The target was the putative Se/S carrier protein-like domain-containing protein from the Terrabacteria group.

Target sequence, possibly a single domain of the protein: MTYLVTFFSHFGAMSFRRLCREKNVEVELMPVPRFLSSSCGTCARFSDLKGLRIDEWPEEVERVVQLTDETTGSFVELYKAHGL

Starting binder sequence: MKPKLKNIEIFLDTEKDDKGIYNSLLIFVIESKDYTEKELKEGVLYILKKKFGIDKEPKSFTVDYDDLNDSYDIFVKVDSDKEFTLEQIKNIQ

Co-folded model of the target and the binder:
Amino acid sequence: MTYLVTFFSHFGAMSFRRLCREKNVEVELMPVPRFLSSSCGTCARFSDLKGLRIDEWPEEVERVVQLTDETTGSFVELYKAHGL
Amino acid sequence: MKPKLKNIEIFLDTEKDDKGIYNSLLIFVIESKDYTEKELKEGVLYILKKKFGIDKEPKSFTVDYDDLNDSYDIFVKVDSDKEFTLEQIKNIQ
């Protein structure tokens, strides 16, 4: 399963990458795909959601989506921040 | 002629691997609309050489135009014997 995470800032993306490293979760930062809007043009891609072992998404996380069809860009939204 | 990049913000994350090599990801955020990709690459490589003595091709180099912010996001992966710090990068102008 492929998850994409968007952020409010590049700082948030880099912080998430460090969090994943601390948890031994493989992650890749990449440009946000065109089918997905975000405040920052950088997103994180990872697969091991269970490995993160977090109760809440960090404050800088804007959206979390699970890709259901990578060729069409279909996804399910797992999280969306309500704050600015 | 050396391309000069203006209004650069740099984000850095570095990890030391099992072999003692520092694997760094840099994201250069560059406000511009007149740069070519060649100019962006040459400018970034110049900064890496000038500030860090890195004369080799990066492991990875990706340029993306962020039309929402009218900026270039440049993803650079570099392996090095030495660790980069944010203080070294903040002195780049």
């Amino acid at each position: 399963m492929t998850y994409l995470v968007t952020f409010f800032s590049h700082f948030g993306a880099m912080s998430f990458r460090r969090l994943c490293r601390e948890k031994n979760v493989e992650v890749e930062l990449m440009p946000v795909p065109r089918f997905l809007s975000s405040s920052c043009g950088t997103c994180a891609r990872f697969s091991d959601l269970k490995g993160l072992r977090i109760d809440e998404w960090p404050e800088e996380v804007e959206r979390v989506v699970q890709l259901t069809d990578e060729t069409t860009g279909s996804f399910v939204e797992l999280y969306k921040a309500h704050g600015l | 002629m050396k391309p000069k990049l203006k209004n650069i913000e740099i984000f850095l994350d570095t990890e030391k691997d099992d072999k003692g090599i520092y694997n760094s990801l840099l994201i250069f955020v560059i406000e511009s609309k007149d740069y070519t990709e060649k100019e962006l690459k040459e400018g970034v490589l110049y900064i890496l050489k000038k500030k860090f003595g890195i004369d080799k091709e990066p492991k990875s180099f990706t340029v993306d135009y962020d039309d929402l912010n009218d900026s270039y996001d440049i993803f650079v992966k570099v392996d090095s014997d030495k660790e980069f710090t944010l203080e070294q990068i903040k002195n780049i102008q």

Nothing here was measured; every structure and every effect on binding is a prediction.

The first variant combined F11L, I27A and D64V in the binder and was predicted to impair binding severely. In the starting design, binder F11 had rested against target H10, F11 and M14, I27 against target M14, and D64 against target P31. The variant could not be placed reliably on the target. Shrinking the side chains around target M14 may have hollowed out a hydrophobic patch, but no single replacement could be blamed.

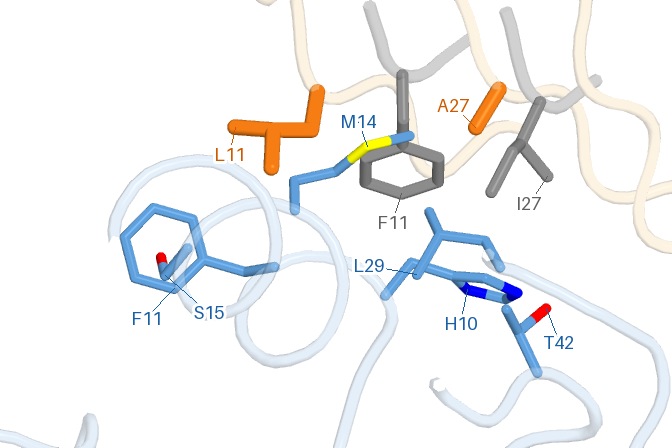
F11L and I27A near target H10, F11 and M14, with old side chains in gray, new ones in orange and target residues in blue. Each close-up shows one of several predicted models, with close polar atoms joined by dashes; some don't hold up in repeat predictions, and the text doesn't count them.

The replacement I89V left predicted binding essentially unchanged. Neither isoleucine nor valine made a lasting contact with the target from this binder loop, so the lost methyl group probably mattered little. The starting design remained the current lead.

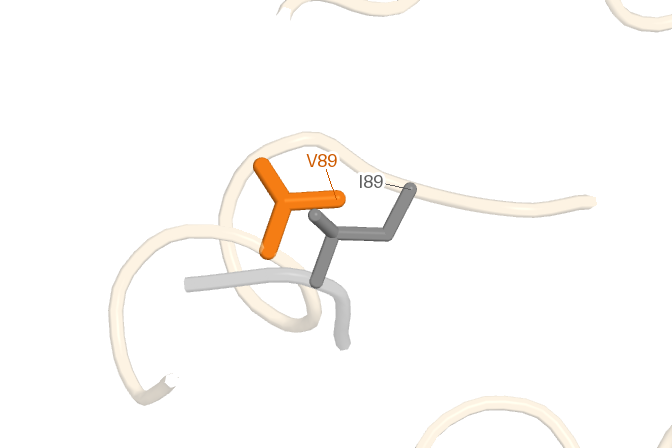
I89V in the binder, with no target residue near enough to be shown.

With L12D and T14Y in the binder's first strand, the predicted effect was negative. Position 12 only grazed target M14 and R18 before and after. Y14 formed a backbone hydrogen bond with target R21, which threonine had hardly reached, but binder D13 stopped packing against target R18. That loss, or aspartate's poor fit to a β-strand, may have outweighed the new bond.

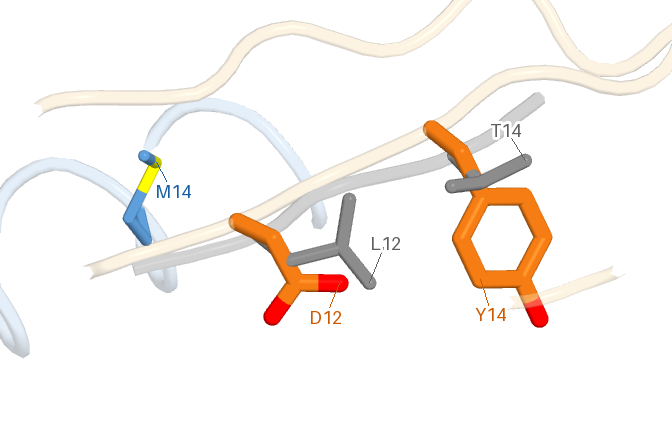
L12D and T14Y, shown with target M14.

A variant carrying F11H, L12Y and E15Q was expected to bind about as well as the current lead and was not kept. Binder H11 still met target H10 and M14 but no longer target F11, while Y12 gained a backbone hydrogen bond with target R18. Q15 stayed against target R21 without the salt bridge, and binder D13 lost its packing with target M14. The gains and losses may have cancelled, or each may have been small.

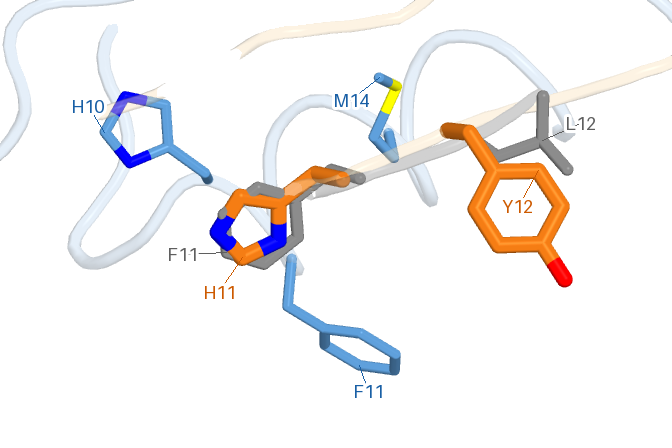
F11H and L12Y beside target H10, F11 and M14.

Together, F11L, L25Q and V29Y were predicted to diminish binding sharply. From the binder's second strand, L25 had lain against target M14, R17 and L29, and V29 against target H10, which binder F11 also touched. No dependable model of the complex emerged. A polar glutamine in a largely greasy site, a bulky tyrosine and the loss of the ring at position 11 were all plausible causes.

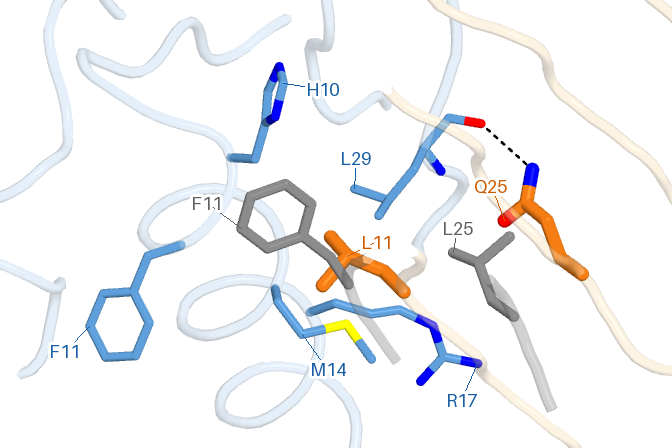
F11L and L25Q with target H10, F11, M14, R17 and L29.

The variant with L25E and D64Y was expected to be a much weaker binder. Its position on the target was uncertain, so only the old contacts offered clues. Glutamate put a charge where leucine had covered target M14 and L29, a burial cost that nearby target R17 perhaps could not repay. The role of D64Y, in the third strand opposite target P31, could not be separated here.

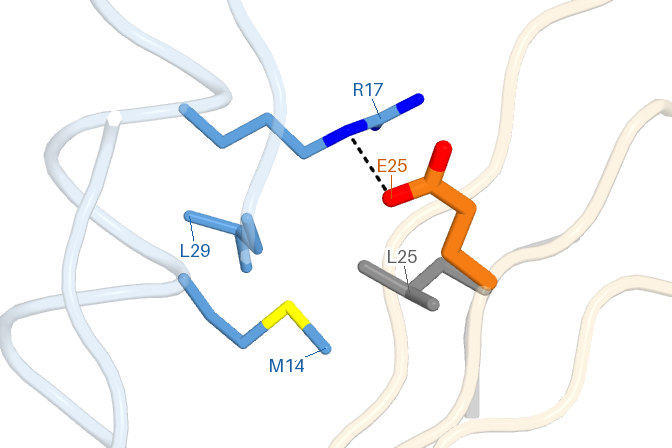
L25E facing target M14, R17 and L29.

On its own, L12V was predicted to improve binding, and this variant became the current lead. Valine, like leucine, merely brushed target M14 and R18, while binder D73 gained packing against target H10. The contacts at position 12 did not explain the gain. Valine's β-branched side chain favors strands and may have steadied the segment carrying binder F11 and D13.

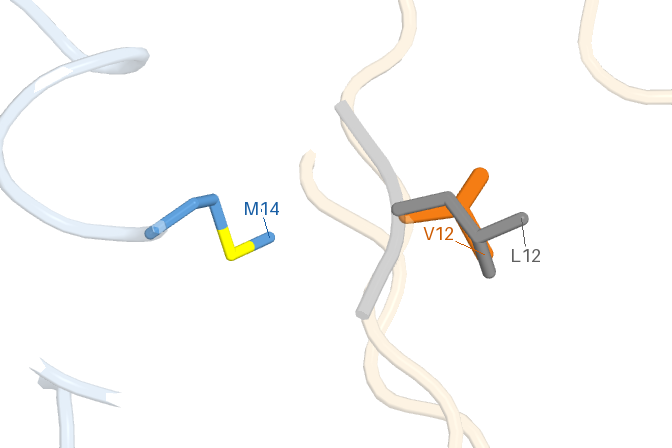
L12V, shown with target M14.

For D13T with E15H, the predicted effect was strongly negative. Binder D13 had formed salt bridges with target R17, R18 and R21 and leaned on target M14 and R18, while E15 had paired with target R21. The variant had no well-defined bound arrangement. Removing both carboxylates probably left this arginine-rich target helix without a complementary charge.

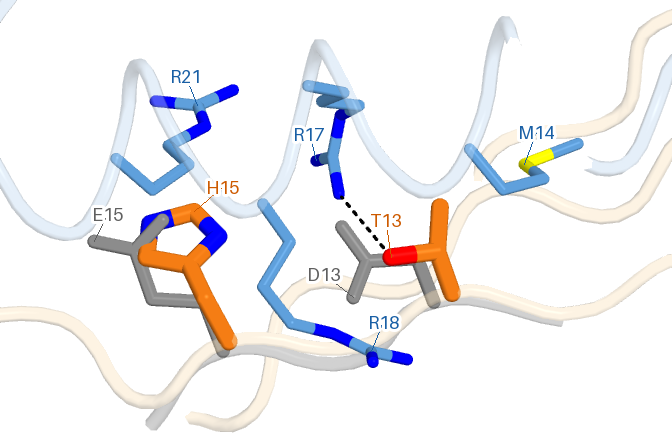
D13T and E15H opposite target M14, R17, R18 and R21.

The combination of D64Y, N69H and D73I was predicted to boost binding, and all three joined L12V in the current lead. Y64 lay against target P31 as aspartate had, offering an aromatic face well suited to proline. In a binder loop, H69 kept the hydrogen bond to the backbone of target S39 and added packing against target C40. In the fourth strand, I73 gave up hydrogen bonds to target H10 and T42 but still touched H10 and reached target G41. Binder F75 also picked up target L29.

Broader packing with less buried charge could explain the gain, though the credit could not be divided. The tolerance of Y64 here pointed to L25E as the likelier problem in the earlier pair.

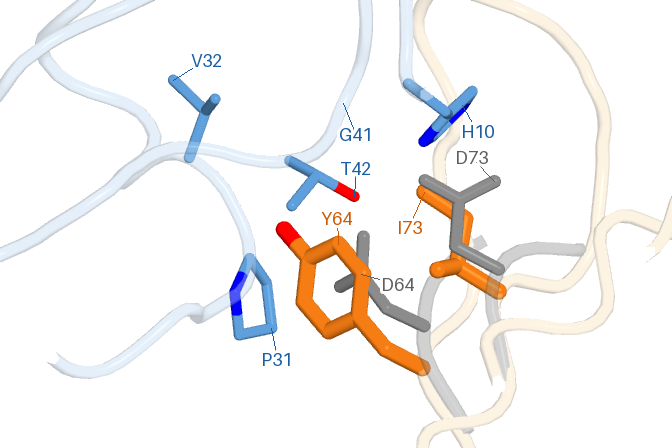
D73I and D64Y with target H10, P31, G41 and T42.

Introducing D13Y and E15S was predicted to impair binding greatly. Neither tyrosine nor serine could reproduce the salt bridges to target R17, R18 and R21, and the binder found no convincing placement. Since the variant containing E15Q had been tolerated, losing D13 seemed the more serious change.

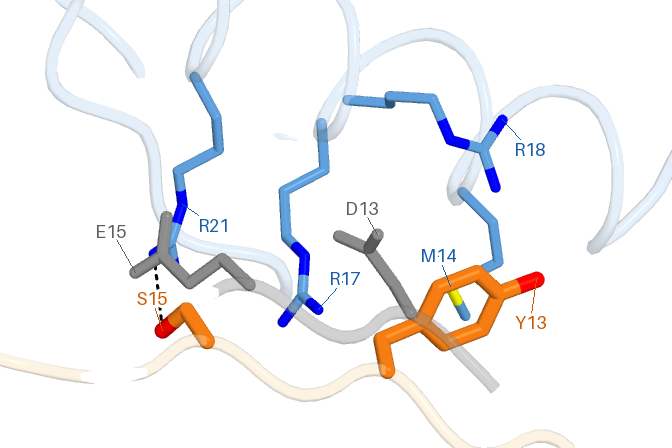
D13Y and E15S beside target M14, R17, R18 and R21.

D13V, D66N and F75Y gave a variant expected to be a far weaker binder. Beforehand, binder D66 had only skimmed target G41, whereas F75 had nestled against target L29, M30, P31 and T42. The new contacts could not be modelled with confidence. The loss of the D13 salt bridges was again a likely cause, although the other replacements could have contributed.

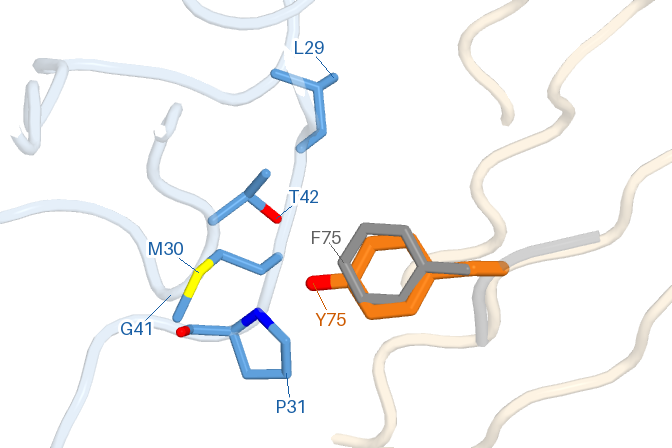
F75Y near target L29, M30, P31 and T42, with the variant overlaid on the earlier design's pose.

Made alone, F75Y had a neutral predicted effect and was not adopted. Tyrosine kept the packing with target P31 and T42 and added a hydrogen bond to T42, but lost target L29 and M30, apparently an even trade. This strengthened the suspicion that D13V had harmed the preceding variant.

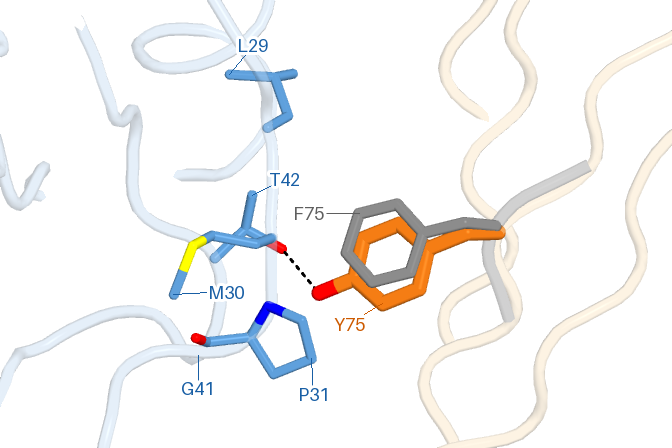
F75Y among target L29, M30, P31, G41 and T42.

When S71Y accompanied F75Y, the predicted effect was positive, and both entered the current lead. Serine at this fourth-strand position had made no persistent contact, whereas Y71 reached target H10 and hydrogen-bonded to the backbone of target G41. Y75 lay against target M30 and P31 and bonded to target T42. Binder I27 gained contact with target H10 as I73 lost it. Because F75Y alone had been neutral, the gain probably came from Y71, by itself or in concert with Y75.

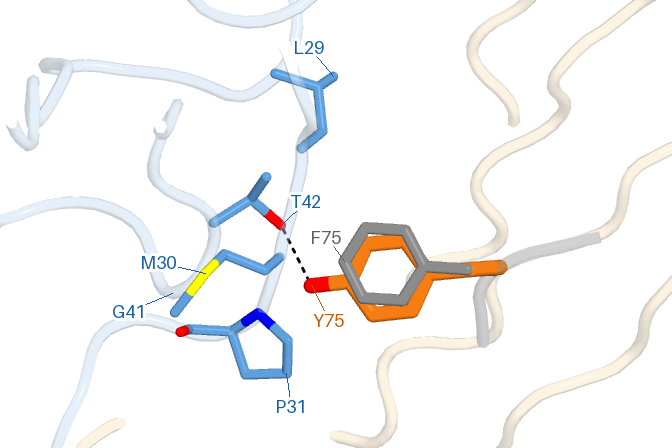
F75Y, shown with target M30, P31, G41 and T42.

K16P made no appreciable difference to predicted binding and was left out. Neither lysine nor proline engaged the target consistently. Proline often disrupts strands, but this first-strand position, just beyond the contacting residues, appeared to accommodate it.

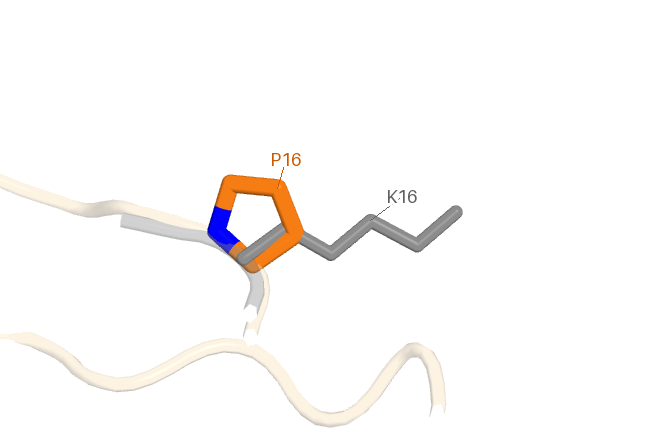
K16P in the binder, with no target residue within drawing range.

The single replacement H69Y was predicted to diminish binding drastically. Histidine had hydrogen-bonded to the backbone of target S38 and S39 and fitted against S39 and C40, but tyrosine held no stable contact. Target H10 also lost binder Y71 and regained I73. The larger ring, lacking histidine's nitrogens, presumably could not match the backbone of this target loop.

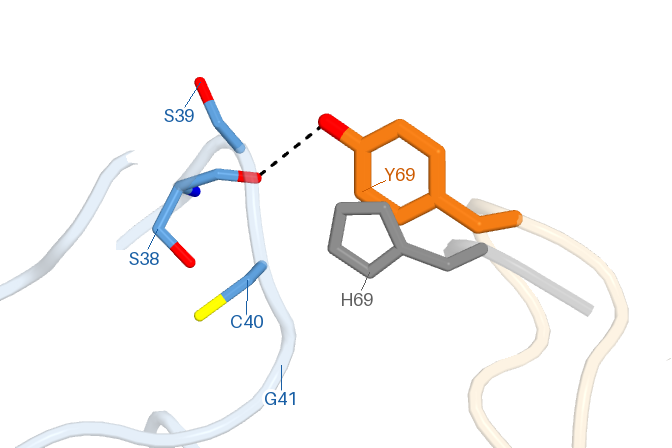
H69Y next to target S38, S39, C40 and G41.

With Y71E, the design was expected to be a weaker binder than the current lead. Glutamate scarcely reached target H10 and made no hydrogen bond to target G41. Binder D13, I27 and H69 lost packing against target M14, H10 and S39, respectively. New contacts from binder I73 to target H10 and from binder L86 to target F11 and M14 apparently did not compensate, supporting a role for the tyrosine.

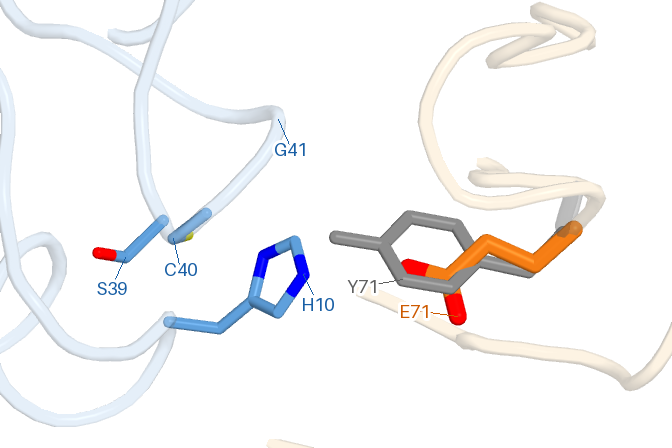
Y71E near target H10, S39, C40 and G41.

The predicted effect of L25F, D66Q and H69S together was heavily negative. F25 kept leucine's partners, target M14, R17 and L29, and Q66 exchanged a glancing contact with target G41 for one with target P31. S69 lost hold of the target loop, binder Y71 let go of target H10 and G41, and binder F11 left target M14. Y75 did gain a hydrogen bond to the backbone of target M30 and packing with target T42. Given H69Y, losing histidine was a likely cause, though the bulkier F25 may also have shifted the interface.

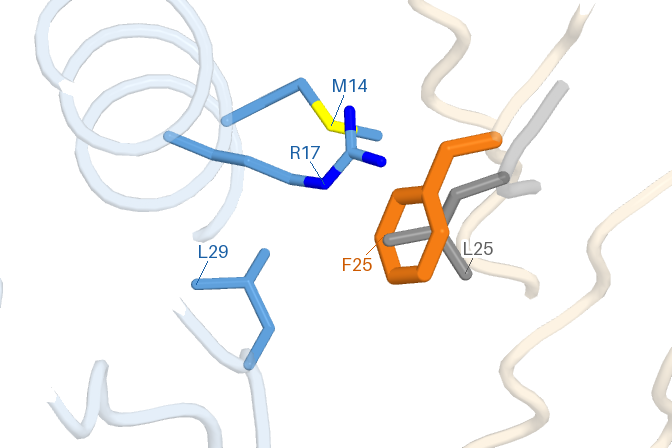
L25F against target M14, R17 and L29.

The best design overall carried L12V, D64Y, N69H, S71Y, D73I and F75Y, and was expected to be a much stronger binder than the starting design, with a confidently modelled interface.

Final binder sequence: MKPKLKNIEIFVDTEKDDKGIYNSLLIFVIESKDYTEKELKEGVLYILKKKFGIDKEPKSFTVYYDDLHDYYIIYVKVDSDKEFTLEQIKNIQ

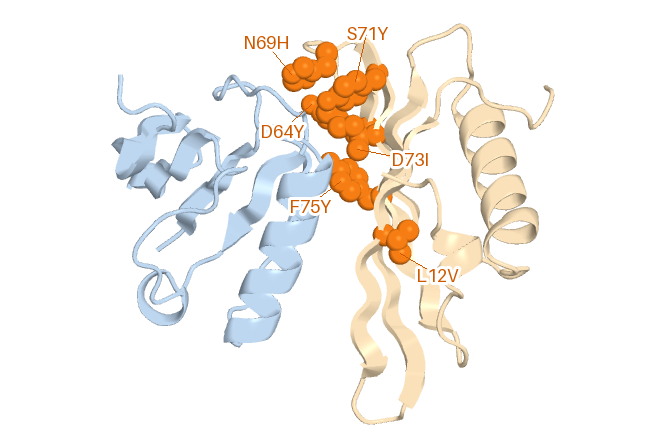
The whole final complex, with the target in pale blue, the binder in pale orange and side chains that differ from the start as orange spheres.

Against this target, the predictions favored acidic side chains facing target R17, R18 and R21, chiefly binder D13, with the charge of E15 seemingly less important. Beside these, they favored a hydrophobic surface of binder F11, L25, I27 and V29 over target H10 and M14, with a strand-forming valine at position 12. At the target loop from S38 to G41, they preferred histidine at binder position 69 and tyrosine at 71, both able to pack and to hydrogen-bond to the target backbone. Binder I73 against target G41, aromatic rings at 64 and 75 around target P31, and an untested salt bridge from binder D67 to target R34 completed the interface.

The predictions disfavored tyrosine at binder position 69 and glutamate at 71. On the less direct evidence of combined replacements, they also argued against serine at 69, removing the acid at 13, placing a polar or charged residue at 25, and shrinking the side chains at 11 and 27 together.